Client: A glutamine on one target helix meets both helices of my 65-residue minibinder. The target is a dinitrogenase iron-molybdenum cofactor biosynthesis domain-containing protein from Methanobacteriaceae.

Target sequence: MKIAVASSGDDIKSEASRFFGRAQFFIIAEIKNGKIEFFKSVANSATSESSGAGIKAAQLIANEGVDAIISTAIGPNAFELLNNLNIKIYKSTQGSVEENLKLFNQGKLQEVTSPATTRGRRGGRIL

Starting binder: SFFSDEEKERIKKIIRKIVLILIELFMYYTRRVKAGEDIRRSREIIKIIDAIIKILGEMLDELDQ

The predicted pose of the binder on its target:
Amino acid sequence: MKIAVASSGDDIKSEASRFFGRAQFFIIAEIKNGKIEFFKSVANSATSESSGAGIKAAQLIANEGVDAIISTAIGPNAFELLNNLNIKIYKSTQGSVEENLKLFNQGKLQEVTSPATTRGRRGGRIL
Amino acid sequence: SFFSDEEKERIKKIIRKIVLILIELFMYYTRRVKAGEDIRRSREIIKIIDAIIKILGEMLDELDQ
């Protein structure tokens, strides 16, 4: 099972990011039998910037061939893209990437099954 | 604004469908580059796809305002 985690750094001991679209890195982990068999980091080119960061982050994640992501709040556009790409979304908790992966393996992270707001949403960009 | 909330939602749905198609094409050409096939042409196509996705992402954010 391949999982992406929004991360503030390039290692599994880094803190999970408080952002999806503007996370500094994504840690791509392969999990087998509840253990991390392999991981790599992907720098997120969308992080510095401009509108569309959530869309760009979804593109990067899709290109890694992941089955799920672990992240904080995800905006409605990114949510819809990931959902249509059959990528499951789990809500991260405060702590490291490694701690979030352990909680995921224990079934303790909640799956996000709907967008943060309805389709009329205006205002703040949660990317 | 020029568009009602309902019109904005319809436009956003269309843009998202286009973005999904472009992401699938991006993945296809990225795999060709990784496999060493048609590298120069595939890299040019990837750059065009990236530029279009960026524009569409900006439009989605604008419509969310």
């Amino acid at each position: 099972m391949k999982i992406a985690v929004a991360s503030s750094g390039d290692d599994i001991k880094s803190e999970a990011s408080r952002f999806f679209g503007r996370a500094q890195f994504f840690i791509i982990a392969e999990i087998k039998n509840g253990k991390i068999e392999f991981f790599k980091s992907v720098a997120n080119s969308a992080t510095s910037e401009s509108s569309g960061a959530g869309i760009k982050a979804a593109q990067l994640i899709a290109n890694e061939g992941v089955d799920a992501i672990i992240s904080t709040a995800i905006g409605p556009n990114a949510f819809e893209l990931l959902n249509n790409l059959n990528i499951k979304i789990y809500k991260s908790t405060q702590g490291s990437v490694e701690e979030n992966l352990k909680l995921f393996n224990q079934g303790k992270l909640q799956e996000v099954t709907s967008p943060a707001t309805t389709r009329g949403r205006r205002g703040g960009r949660i990317l | 604004s020029f568009f009602s909330d309902e019109e904005k939602e319809r436009i956003k749905k269309i843009i998202r469908k286009i973005v999904l198609i472009l992401i699938e094409l991006f993945m296809y050409y990225t795999r060709r580059v990784k496999a060493g096939e048609d590298i120069r042409r595939s890299r040019e196509i990837i750059k065009i796809i990236d530029a279009i996705i960026k524009i569409l992402g900006e439009m989605l954010d604008e419509l969310d305002q």

Consultant: That is Gln59, beside the target's hydrophobic Ile55, Ala62, Leu81 and Leu85. Every structure and effect we discuss is predicted, with no binding measurements behind it. Each mutant is built on, and compared with, the incumbent, the best design so far.

Client: In the binder's second helix, Asp50 forms a salt bridge with target Lys56 and a hydrogen bond with Gln59. What does D50F do?

Consultant: It is expected to hurt badly. No reliable binding arrangement emerges, plausibly because phenylalanine can replace neither polar interaction.

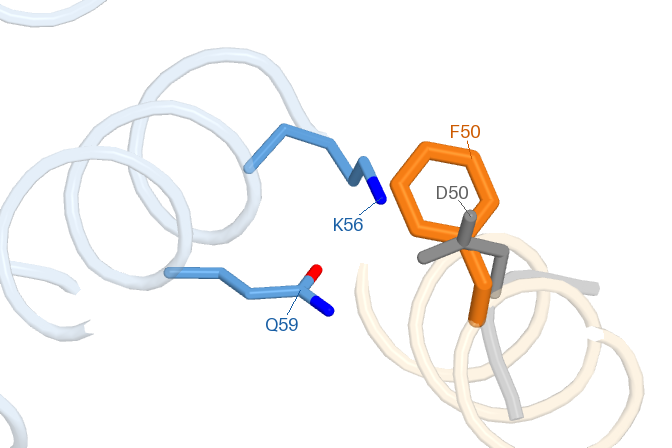
D50F beside target Lys56 and Gln59, with the old side chain gray, the new one orange and target residues blue. These views use one predicted model apiece and draw its polar contacts as dashes; a bond that most other predictions lack is treated as absent in the text.

Client: Binder Leu60 rests against target Ile55 and Asn77. What about L60Q?

Consultant: The calculation disfavors it. Glutamine keeps both contacts and hydrogen-bonds to Asn77, but that probably fails to repay burying an amide against Ile55.

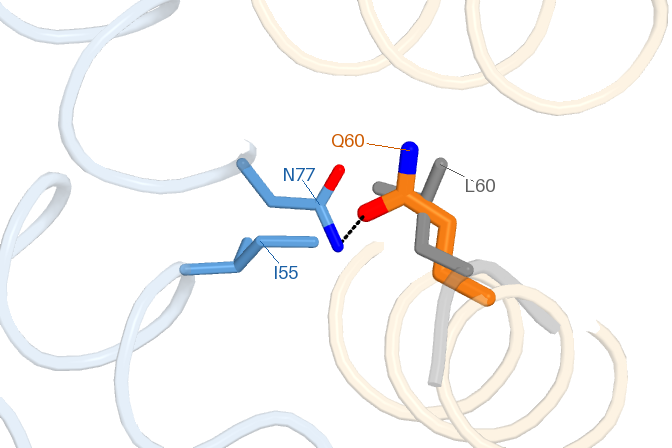
L60Q with target Ile55 and Asn77.

Client: In the binder's first helix, Leu25 has no lasting target contact, while Met27 touches target Ala62 and Asn63. And L25R/M27I?

Consultant: The pair is favored and becomes the incumbent. Ile27 keeps the same partners and Arg25 stays off the target, so the contacts neither explain the gain nor assign the credit.

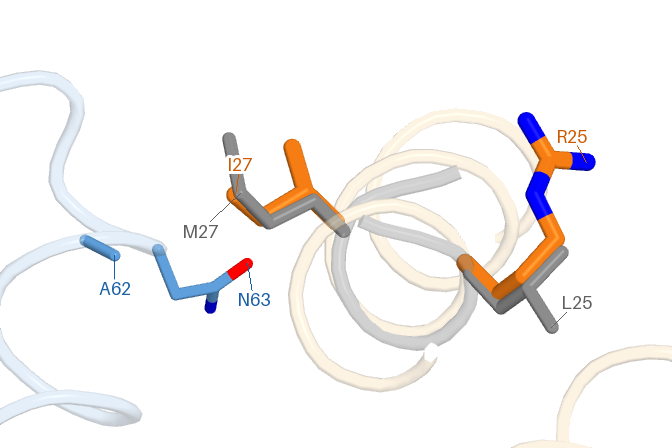
L25R/M27I with target Ala62 and Asn63.

Client: How does E58Q fare, where binder Glu58 lies against target Ser51?

Consultant: It is essentially neutral, so the incumbent stays. Glutamine also touches Ser51, suggesting this contact needs no charge.

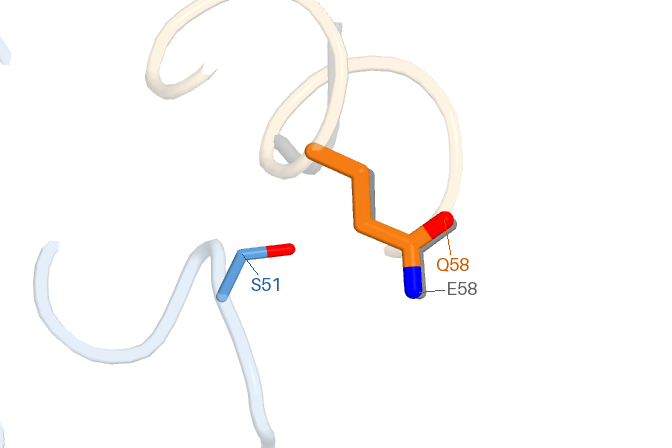
E58Q with target Ser51.

Client: L60Y/D64T changes binder Leu60, on target Ile55 and Asn77, and binder Asp64, hydrogen-bonded to that asparagine. What happens?

Consultant: This mutant is strongly disfavored. Tyr60 keeps both partners and binder Leu20 gains target Leu81, but Thr64 makes no stable contact and binder Arg16 also loses its bond to Asn77. Tyrosine's bulk may disturb that corner, though neither substitution is isolated.

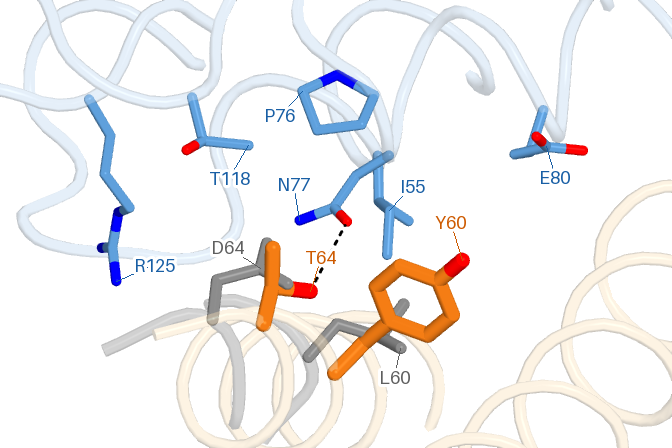
L60Y/D64T with target residues including Ile55, Pro76, Asn77 and Glu80.

Client: And L60V, at that same leucine?

Consultant: No real change is expected, and leucine stays. Valine still reaches target Ile55 and Asn77, while binder Leu20 picks up target Leu81. Given the glutamine result, aliphatic character seems to matter more than exact length.

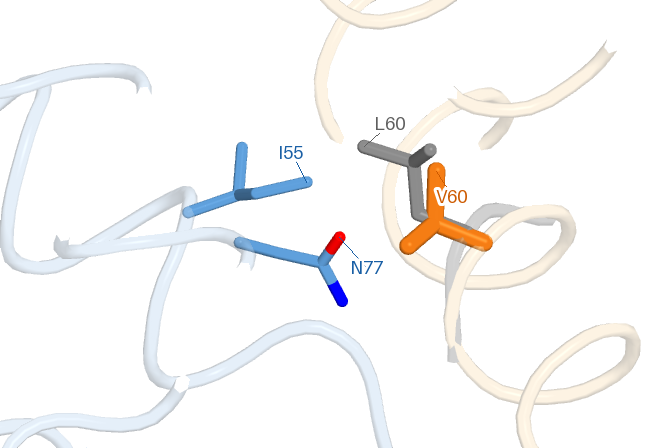
L60V with target Ile55 and Asn77.

Client: Binder Ile27 contacts target Ala62 and Asn63. What does I27V do?

Consultant: It comes out level and is not adopted. Valine retains only Ala62, while binder Ile23 gains target Leu81, perhaps compensating.

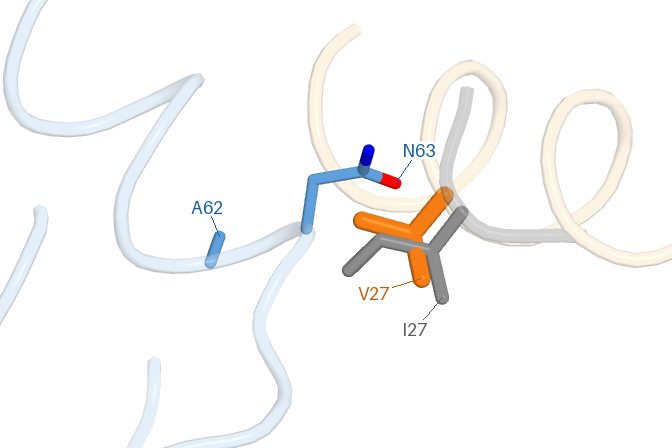
I27V with target Ala62 and Asn63.

Client: What about D64E, given binder Asp64's hydrogen bond to target Asn77?

Consultant: The calculation is indifferent, so aspartate remains. Glutamate moves against target Pro76, and the backbone of binder Leu60 bonds to Asn77, which may offset the lost bond.

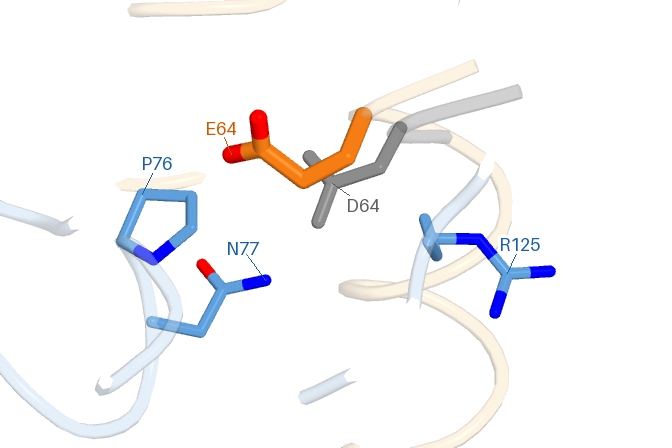
D64E with target Pro76, Asn77 and Arg125.

Client: Binder Phe26 lies on target Gln59 and Asn63, and binder Lys54 pairs with target Glu49. How about F26H/K54N?

Consultant: It is expected neither to help nor to hurt, and the incumbent stands. His26 hydrogen-bonds to target Gln59 and Asn63, Asn54 bonds to target Lys56, and target Ile55 and Leu81 gain packing. However, the salt bridges from binder positions 50 and 54 disappear, as does packing by binder Thr30 and Ile53. The exchanges may cancel.

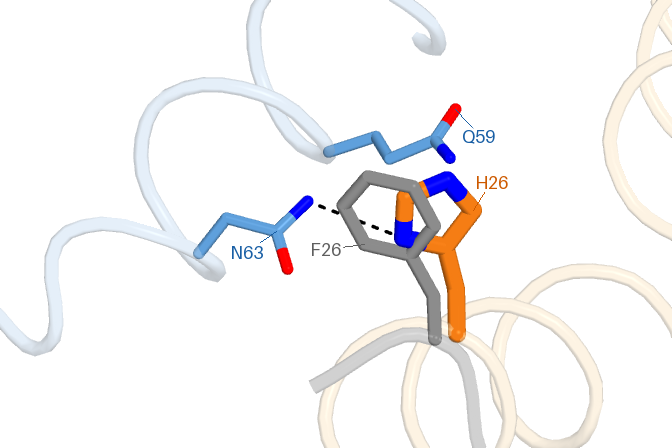
F26H with target Gln59 and Asn63.

Client: I23M/D50E alters binder Ile23, against target Gln59 and Leu85, and binder Asp50, the partner of target Lys56 and Gln59. The result?

Consultant: It is disfavored by the calculation. Met23 trades Leu85 for target Leu81, Glu50 only grazes its partners, and binder Ile27 loses target Asn63. The longer side chains may fit poorly, but either could be responsible.

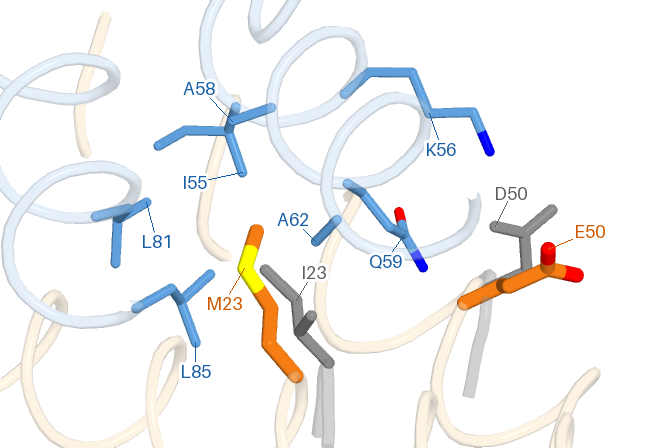
I23M/D50E with target residues including Lys56, Gln59, Leu81 and Leu85.

Client: Binder Val19 touches target Leu81. Does V19L matter?

Consultant: Not appreciably in the calculation, so valine is kept. Leucine adds target Ile55 and binder Ile23 reaches Leu81, showing that extra contacts need not improve a design.

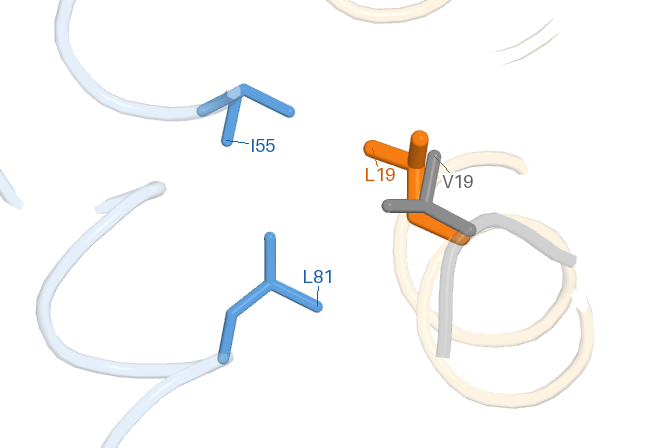
V19L with target Ile55 and Leu81.

Client: Binder Arg16 hydrogen-bonds to target Asn77 and leans on Glu80. What about R16Y?

Consultant: That substitution is expected to help, and it joins the incumbent. Tyrosine preserves the bond and lies against target Asn77, Glu80 and Leu81, while binder Leu20 also gains contact with Leu81. A ring with a polar tip probably suits this border between polar and hydrophobic surface.

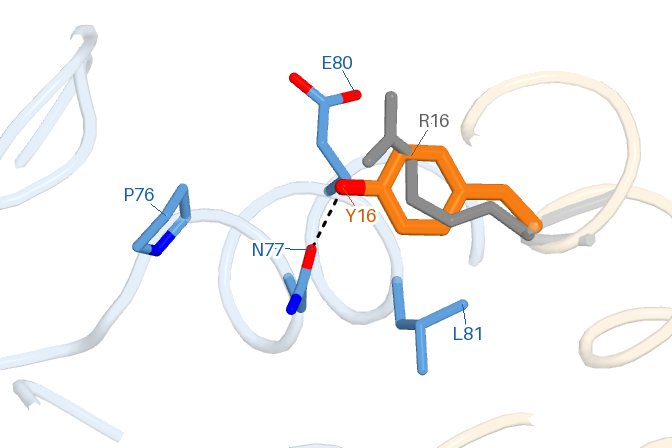
R16Y with target Pro76, Asn77, Glu80 and Leu81.

Client: And I53R, where binder Ile53 sits against target Gln59?

Consultant: The calculation favors it, giving a new incumbent. Arginine runs along target Ile55 and Lys56 and forms a salt bridge with Glu49, while binder Val19 gains Ile55. Those gains apparently outweigh the nearby positive charge of Lys56 and the loss of salt bridges from binder Asp50 and Lys54.

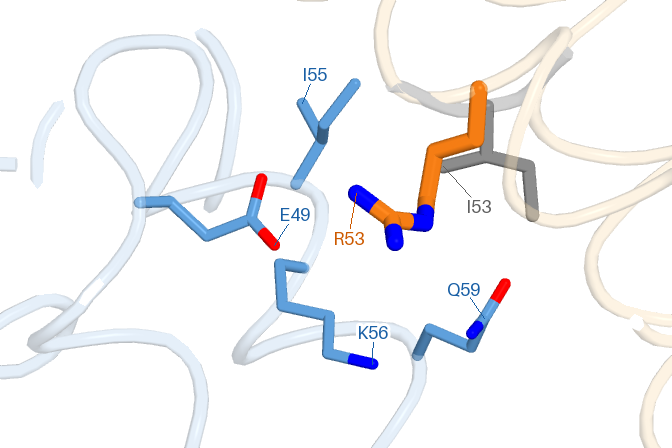
I53R with target Glu49, Ile55, Lys56 and Gln59.

Client: Binder Ile49 just brushes target Gln59. What does I49L do?

Consultant: Its predicted effect is negligible, and it is not retained. Leucine has no persistent target contact, consistent with a peripheral position.

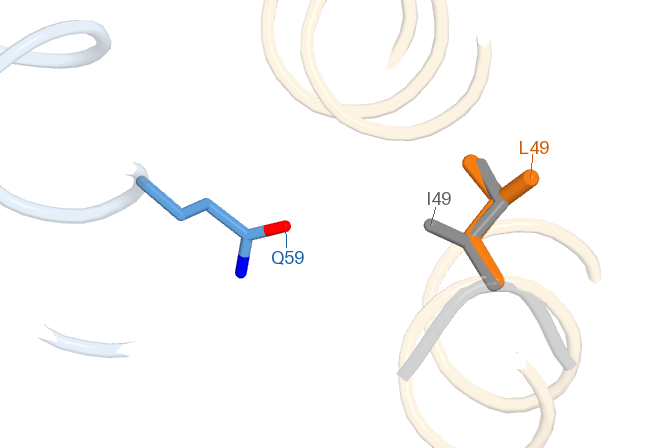
I49L with target Gln59.

Client: I23H/L56Q replaces binder Ile23, on target Gln59 and Leu85, and binder Leu56, which skims target Ile55. How does it fare?

Consultant: The pair is heavily disfavored, and the binder cannot be placed with confidence. Polar groups may disrupt the hydrophobic interface or the packing between the binder's helices, though their separate effects are unknown.

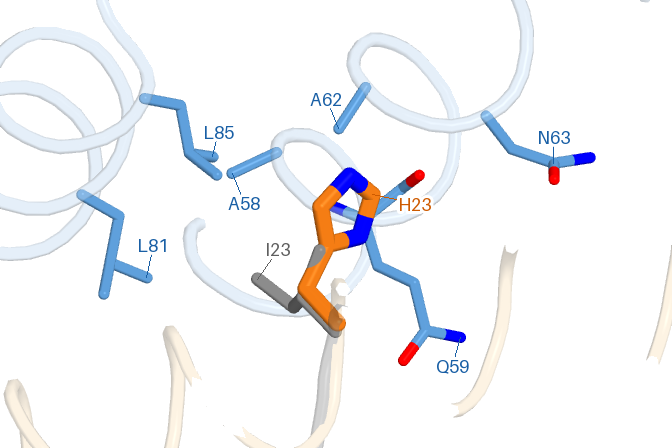
I23H laid onto the earlier design's pose, with target residues including Gln59, Ala62, Leu81 and Leu85.

Client: Binder Leu20 meets target Leu81, Asn84 and Leu85. What about L20A?

Consultant: It is expected to hurt. Alanine reaches only Leu85. Although binder Ile23 gains target Leu81, binder Tyr16 loses it, and binder Arg53 loses its salt bridge. Leucine's bulk probably helps seat the wider interface.

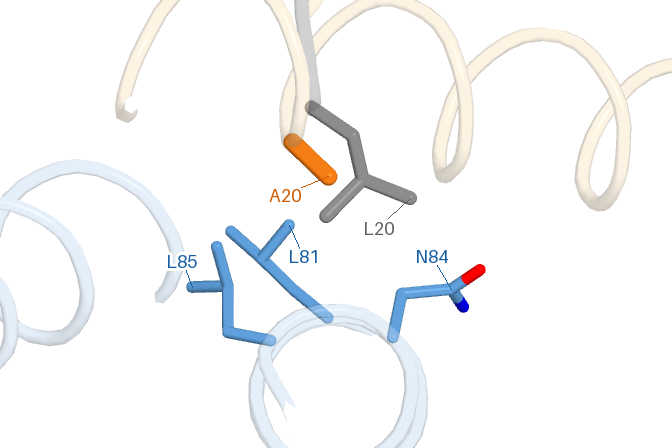
L20A with target Leu81, Asn84 and Leu85.

Client: Binder Lys54 now scarcely reaches target Glu49 and Ser51, while binder Ile23 still meets target Gln59 and Leu85. What of I23V/K54R?

Consultant: The calculation disfavors it sharply. Val23 adds target Leu81, and Arg54 pairs with Glu49 but approaches the target's positive Lys56. Binder Tyr16 loses Leu81 and binder Val19 loses target Ile55, so repulsion and looser packing may both contribute.

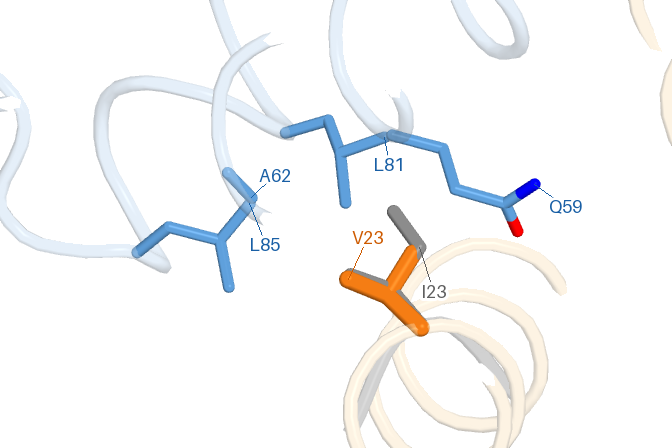
I23V with target Gln59, Ala62, Leu81 and Leu85.

Client: And I23V alone, from those same contacts?

Consultant: It is expected to hurt, though less than the pair, implying that K54R adds a cost there. Valine touches target Gln59, Leu81 and Leu85, but binder Tyr16 again loses Leu81. The smaller side chain may shift how the helix sits.

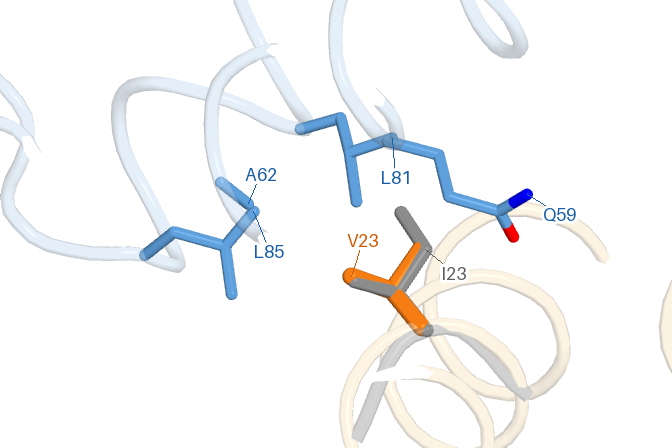
I23V alone, with target Gln59, Ala62, Leu81 and Leu85.

Client: Which design is best overall?

Consultant: The one carrying R16Y/L25R/M27I/I53R, which is strongly favored over the start and has a confidently predicted interface.

Its sequence: SFFSDEEKERIKKIIYKIVLILIERFIYYTRRVKAGEDIRRSREIIKIIDAIRKILGEMLDELDQ

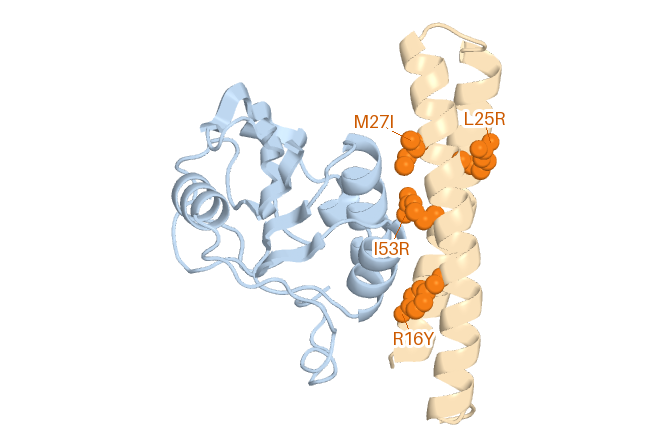
The final complex, with the target pale blue, the binder pale orange and side chains that differ from the start as orange spheres.

Client: So what does this target want from a binder?

Consultant: On the binder's first helix, the predictions favor a closely fitted hydrophobic face: Val19, Leu20 and Ile23 together cover target Ile55, Gln59, Leu81 and Leu85. Binder Tyr16 combines packing with a hydrogen bond to target Asn77, while binder Phe26, Ile27 and Thr30 gather around target Asn63.

On the second helix, they favor Arg53 reaching target Glu49, the short, polar Asp50 bonding to target Gln59, and leucine or valine at 60 against target Ile55. Binder Asp61 and Asp64 add hydrogen bonds to the target's Gly52 backbone and Asn77, respectively.

Conservative substitutions appear tolerated at binder positions 19, 27, 49, 58 and 64. The predictions argue against shrinking 20 or 23, or placing phenylalanine at 50 or glutamine at 60. They also caution against methionine or histidine at 23, glutamate at 50, arginine at 54, glutamine at 56, tyrosine at 60 and threonine at 64, though that evidence comes only from paired substitutions.